# A nanobody against a Bacillaceae endonuclease domain-containing protein

The target is an endonuclease domain-containing protein from Bacillaceae, possibly one domain of it: MERRLYNALVLNGYCVQTQVKCGPYRIDLVIGKLAIECDGKASHSFPSQKAHDRKKDAYLRKQGYKVVRISGNSIVNRMPQVLKRVKTRLN

The starting nanobody, numbered sequentially along its chain: EVQLVESGGGLVQPGGSLRLSCAASGFTFSKYYMSWVRQAPGKGLEWIGRISSSGTTKYNPSLESLVTISRDNSKNTLYLQMNSLRAEDTATYYCARISAYIIGGLLDVGGVVWGQGTTVTVSS

A model of the two together, with the target as the first chain:
């Protein structure tokens, strides 16, 4: 899922970094100051994982990132909508 | 079957020029947007640019002055002209078939086909 989104972003002309370290966290994809988190696992729906994600997002925002979370289902089934979300967040 | 075969890579001196070709087969070449992408050793993919079915181009702003993308629909061939080459232009260069159309200023890339790549080395 992450590789599919990566390729789609590159082909649409974005300069994309992968697996970017930021403090104790690792960001899946980064474009400038937009952090993109690919939530491809069902475990991201559990309360403990949601709490972890909120802490990570808060940390990243404190470091100057905008954060967007993109589900694996949307990458597989709604890529045009995913790309539009990314484009909107970069404006 | 859809195939893209890049050629024209090799060793070139700094300041030199090189034209890469991408021979397409197995689809109606003239209907598709095409793209060039490169990957320097140990680096991620870098978008070079794209060309529409009608020949309209868009480039990575950082490379725009150094590259020209063209196509010859009668020969099913995509081209990349590169000038004033530098050591940092050393990379594997890939062509890609992308979508036949644009939606909302974005390419639908669900059916992308990649070539095998051709390697360019810029070294004295």
């Amino acid at each position: 899922m992450e590789r599919r989104l990566y390729n789609a972003l590159v082909l649409n002309g974005y300069c994309v970094q992968t697996q970017v370290k930021c403090g104790p966290y690792r960001i899946d994809l980064v474009i400038g100051k937009l952090a993109i988190e690919c939530d491809g696992k069902a475990s991201h729906s559990f309360p403990s994982q949601k709490a972890h994600d909120r802490k990570k997002d808060a940390y990243l925002r404190k470091q100057g990132y905008k954060v967007v979370r993109i589900s694996g289902n949307s990458i597989v089934n709604r890529m045009p909508q995913v790309l539009k979300r990314v484009k909107t967040r970069l404006n | 079957e859809v195939q893209l075969v890049e050629s024209g890579g090799g060793l070139v001196q700094p300041g030199g020029s090189l034209r890469l070709s991408c021979a397409a087969s197995g689809f109606t070449f003239s209907k598709y947007y095409m793209s060039w992408v490169r990957q320097a050793p140990g680096k991620g993919l870098e978008w070079i640019g794209r060309i529409s079915s009608s020949g309209t181009t868009k480039y990575n702003p950082s490379l725009e002055s150094l590259v020209t993308i063209s196509r010859d629909n009668s020969k099913n061939t995509l081209y990349l002209q590169m000038n004033s080459l530098r050591a940092e232009d050393t990379a594997t260069y890939y062509c890609a078939r992308i979508s036949a159309y644009i939606i909302g200023g974005l390419l639908d890339v669900g059916g992308v086909v990649w070539g095998q790549g051709t390697t360019v080395t810029v070294s004295s």

All structures and effects described here are computed predictions, unconfirmed by experiment.

## Around target Ala8 and Leu11

The first candidate carries Val109Met in the binder's CDR3 loop, where valine rests against target Ala8 and Leu11. Relative to the starting design, predicted binding improves, and this candidate becomes the parent sequence. Methionine keeps both contacts and reaches target Met79, while binder Leu107 settles against target Asn12. The longer side chain probably covers more hydrophobic surface.

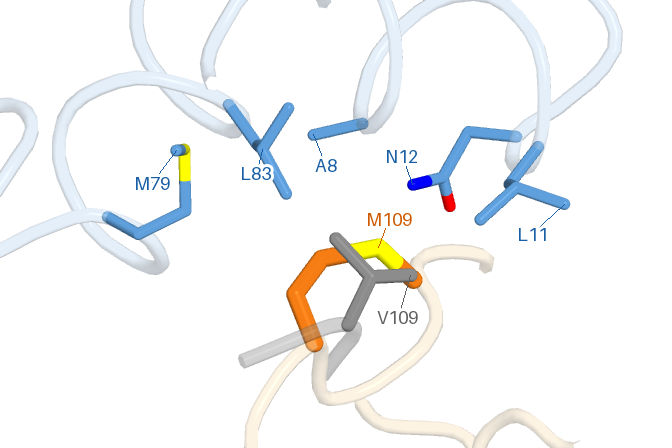
Val109Met, with the old side chain in gray, the new one in orange, and target Ala8, Leu11, Asn12, Met79 and Leu83 in blue. The close-ups each come from a single predicted structure, whose polar contacts are dashed; only those that persist from model to model count as bonds in the text.

Ala96Met changes a residue at the base of CDR3 that only grazes target Leu11. Its modelled affinity is far lower than that of the parent sequence, so alanine stays. No reliable bound arrangement emerges, and a lack of room for methionine is only a possible cause.

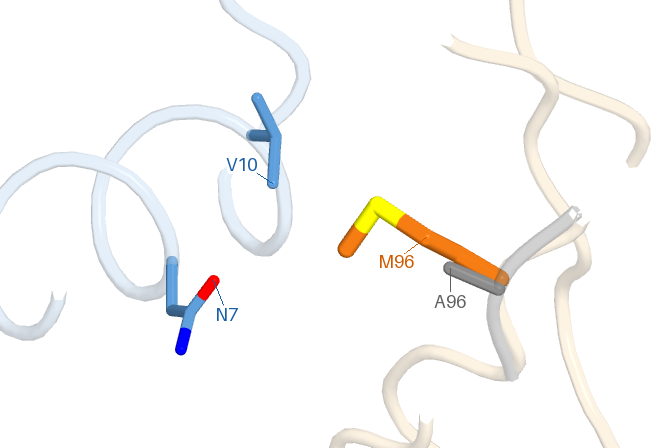
Ala96Met near target Asn7 and Val10, with the old binder laid onto the new pose.

Ile98Leu alters a CDR3 side chain lying against target Leu11. The prediction is improved binding, and the change is kept. Leucine meets the same residue, and binder Leu107 now touches it too. Moving the branch point away from the backbone may let the loop fit more closely around Leu11.

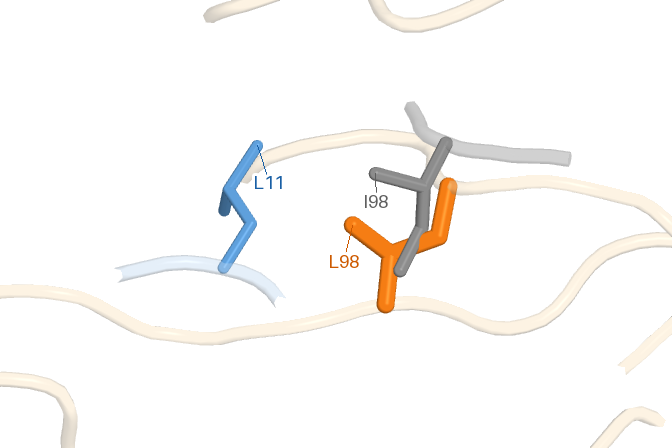
Ile98Leu beside target Leu11.

## CDR3 and the target's helices

Leu98Val/Leu106Val/Met109Gly changes three CDR3 residues. In the parent sequence, Leu98 touches target Leu11; Leu106 touches target Leu83, Lys84 and Lys87; and Met109 touches target Ala8, Leu11, Met79 and Leu83. According to the model, the combination likely diminishes binding greatly, and it is dropped.

Val98 still meets target Leu11, but Val106 now lies on target Pro80 and Leu83, and Gly109 hardly reaches the surface. The binder shifts, gaining a salt bridge from its Asp108 to target Arg4, among other contacts, but losing backbone hydrogen bonds to target Tyr6 and Lys87. Lost hydrophobic bulk is a plausible cause, though no single change can be blamed.

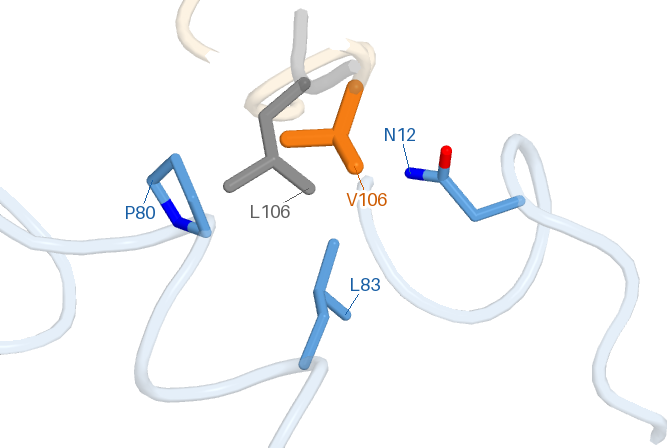
Leu106Val near target Asn12, Pro80 and Leu83, with the old binder laid onto the new pose.

Leu107His replaces a CDR3 leucine that contacts target Leu11 and Asn12 and makes a backbone hydrogen bond to Asn12. Computed binding improves, and histidine joins the parent sequence. The hydrogen bond survives, but the side-chain packing goes. Binder Leu106 gains contact with target Asn12, while binder Met109 leaves target Leu11. These contacts do not readily explain the gain.

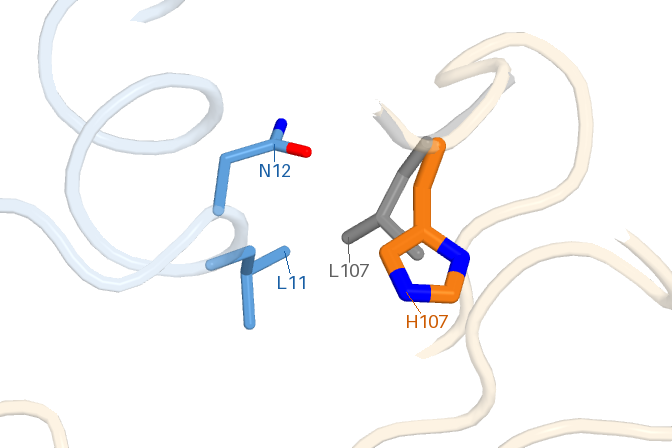
Leu107His beside target Leu11 and Asn12.

Gly104Arg adds a side chain to a CDR3 residue whose backbone hydrogen-bonds to target Lys87. Predicted affinity appears lower than the parent sequence's, so glycine stays. The bond persists, but arginine puts a positive charge near target Lys84, and the two probably repel.

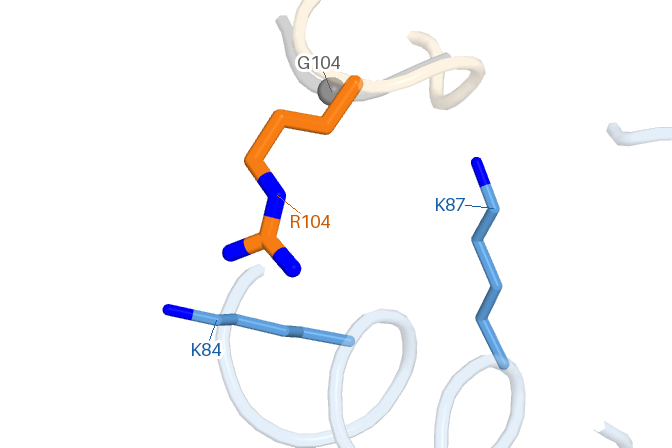
Gly104Arg beside target Lys84 and Lys87.

## Binder positions 98 and 109

Leu98Met returns to a CDR3 contact with target Leu11. The model gives essentially unaltered binding, and leucine is retained. Methionine makes the same contact, while binder Met109 regains target Leu11 and binder Trp114 loses target Asn7. The site seems to accept either hydrophobic residue, perhaps because neither branches next to the backbone.

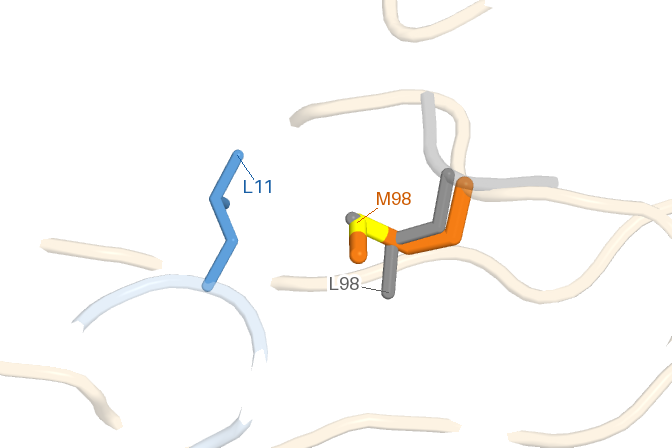
Leu98Met beside target Leu11.

Met109Asn puts an amide where methionine lies against target Ala8 and Met79. By the prediction, this likely diminishes binding, and it is set aside. Asparagine touches Ala8 and hydrogen-bonds to its backbone but no longer reaches Met79. The polar bond apparently does not repay the lost hydrophobic contact.

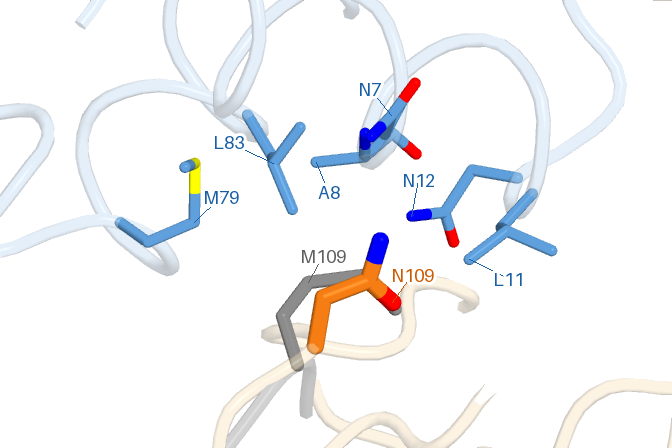
Met109Asn among target Asn7, Ala8, Leu11, Asn12, Met79 and Leu83.

Met109Val restores the starting residue at this same contact with target Ala8 and Met79. Relative to the parent sequence, predicted binding deteriorates, so methionine stays. Valine touches target Ala8 and Leu11 but, like asparagine, misses Met79, suggesting that reach matters as well as hydrophobicity.

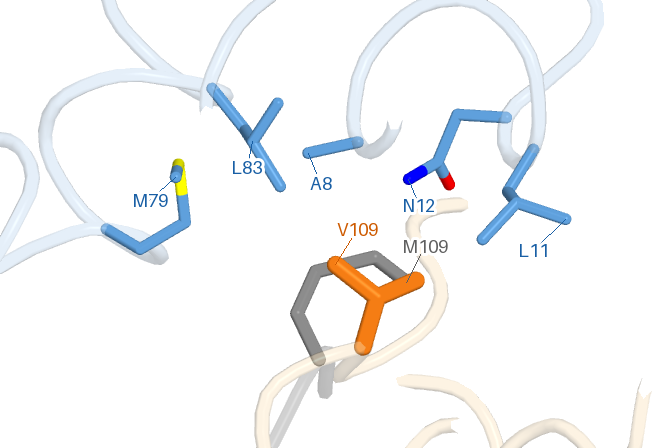
Met109Val among target Ala8, Leu11, Asn12, Met79 and Leu83.

## The flanks of CDR3 and a site in CDR1

Ser99Gly/Gly110Leu/Gly111Asp changes CDR3 residues that have no lasting contact with the target. Modelled affinity is lower, and the parent sequence stands. The new residues make no lasting contact either, but binder Met109 trades target Met79 for Leu11. Replacing the glycines next to Met109 may reshape the loop, although the three effects cannot be separated.

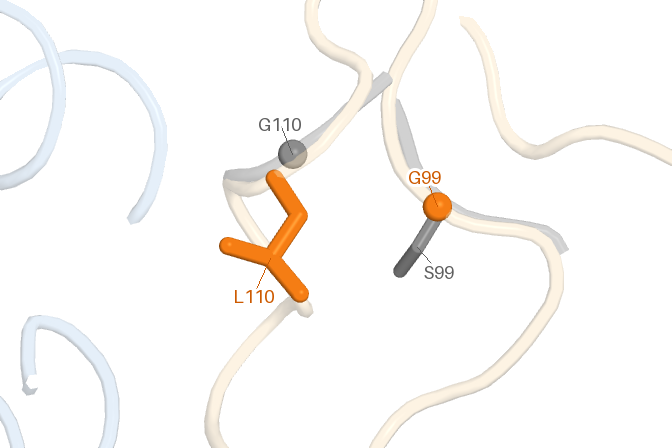
Ser99Gly and Gly110Leu, with no target residue close enough to be drawn.

Ser35Asn/Leu98Ala/Val112Tyr alters the surroundings of target Leu11, which binder Ser35 in CDR1 brushes and binder Leu98 and Val112 press against. The prediction is severely impaired binding, and the candidate is dropped. The binder cannot be placed with confidence. The fit around Leu11 may be disrupted, but each change's share is unknown.

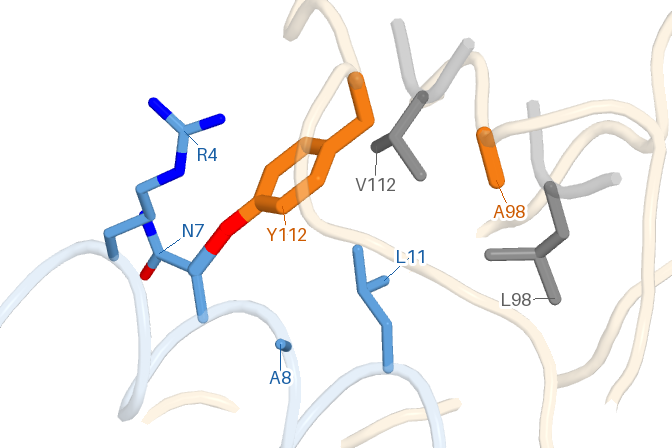
Val112Tyr and Leu98Ala near target Arg4, Asn7, Ala8 and Leu11.

Ser35Gly removes the CDR1 side chain that skims target Leu11. The model suggests that this greatly diminishes binding, so serine stays. Again the bound arrangement is uncertain. So faint a contact does not explain the loss; serine may instead support the nanobody's own structure.

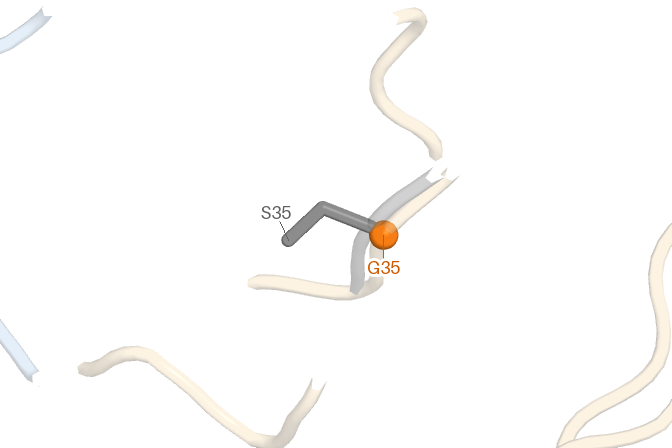
Ser35Gly, with the old binder laid onto the new pose and no target residue close enough to be drawn.

## Facing target Leu83 and Leu11

Leu106Gln changes the CDR3 leucine nestled among target Asn12, Leu83, Lys84 and Lys87. Computed binding deteriorates sharply, and leucine is kept. Glutamine still touches Leu83 and hydrogen-bonds to its backbone and to target Tyr14, but the other packing disappears. Lysine side chains offer long hydrocarbon stems, and covering them is probably worth more than bonds that water could also supply.

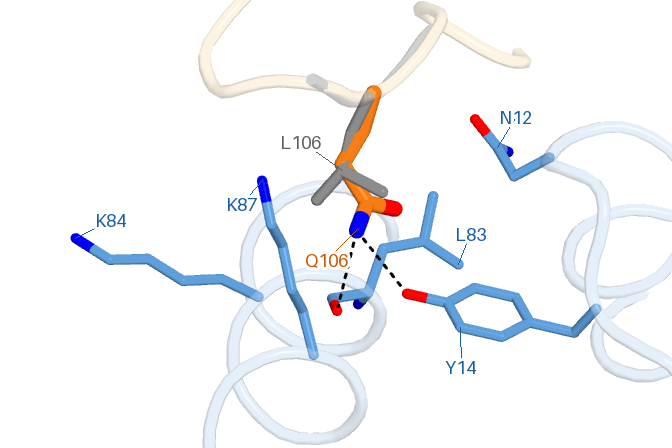
Leu106Gln among target Asn12, Tyr14, Leu83, Lys84 and Lys87.

Val112Phe enlarges a CDR3 residue that rests on target Leu11. Expected affinity is far lower than the parent sequence's, and valine remains. Phenylalanine touches target Asn7 as well as Leu11, so lost contact is not the explanation. The ring may be too bulky, which would also fit the earlier candidate containing Val112Tyr.

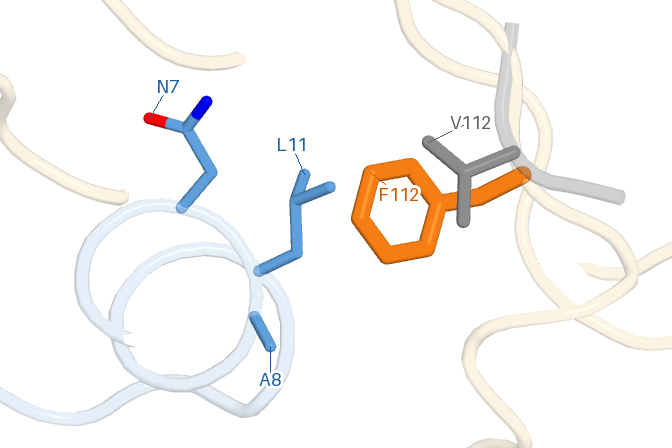
Val112Phe beside target Asn7, Ala8 and Leu11.

## Peripheral loop positions and target Asn12

Thr56Ser/Ser99Gly/Ala100Pro changes one CDR2 residue and two in CDR3, none in sustained contact with the target. The model gives improved binding, and all three enter the parent sequence. They still make no sustained contact, but binder His107 now rests against target Asn12. Glycine and proline may favor a suitable loop shape, though no change can be credited alone.

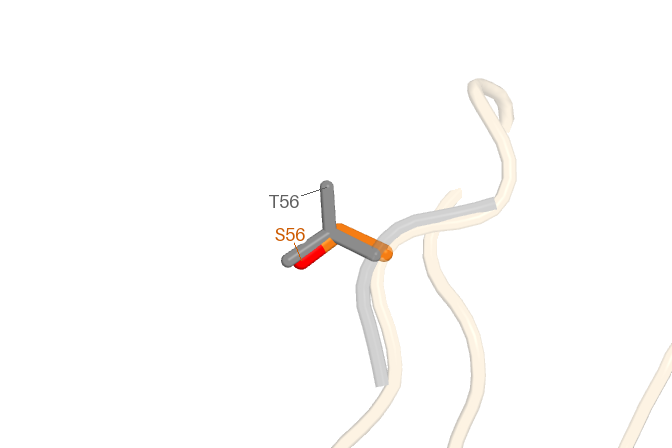
Thr56Ser, with no target residue close enough to be drawn.

His107Leu restores leucine where histidine touches target Asn12 and makes a backbone hydrogen bond to it. According to the prediction, this likely diminishes binding, so histidine stays. Leucine keeps both interactions and adds target Leu11, but binder Leu106 loses target Asn12. The swap in both directions suggests that histidine may help by positioning its neighbor.

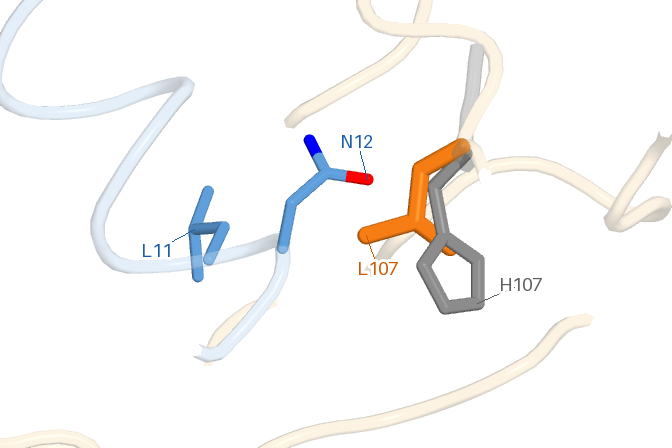
His107Leu beside target Leu11 and Asn12.

## The whole interface

The best design carries Thr56Ser/Ile98Leu/Ser99Gly/Ala100Pro/Leu107His/Val109Met. It is predicted to bind far better than the starting nanobody, with a confidently modelled interface.

Its sequence is: EVQLVESGGGLVQPGGSLRLSCAASGFTFSKYYMSWVRQAPGKGLEWIGRISSSGSTKYNPSLESLVTISRDNSKNTLYLQMNSLRAEDTATYYCARLGPYIIGGLHDMGGVVWGQGTTVTVSS

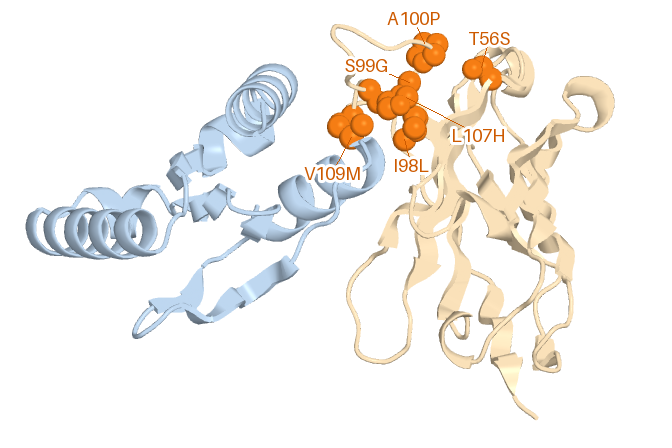
The final complex, with the target in pale blue, the binder in pale orange and side chains that differ from the start as orange spheres.

The predictions favor a close hydrophobic fit around target Leu11, supplied by binder Trp47, Leu98, Met109, Val112 and Trp114. In the unvaried framework, Val37, Leu45 and Trp47 cover target Val10. Backbone hydrogen bonds link binder Leu45, Gly104 and His107 to target Tyr6, Lys87 and Asn12, respectively.

On the binder, they favor leucine or methionine at 98, leucine at 106, histidine at 107, a compact valine at 112, and a hydrophobic side chain at 109 long enough to reach target Met79. Ser35 is best retained, and Ser56, Gly99 and Pro100 are supported only as a set. They disfavor added bulk at 96 or 112, a positive charge at 104 beside target Lys84, and amides at 106 or 109 that trade hydrophobic packing for hydrogen bonds.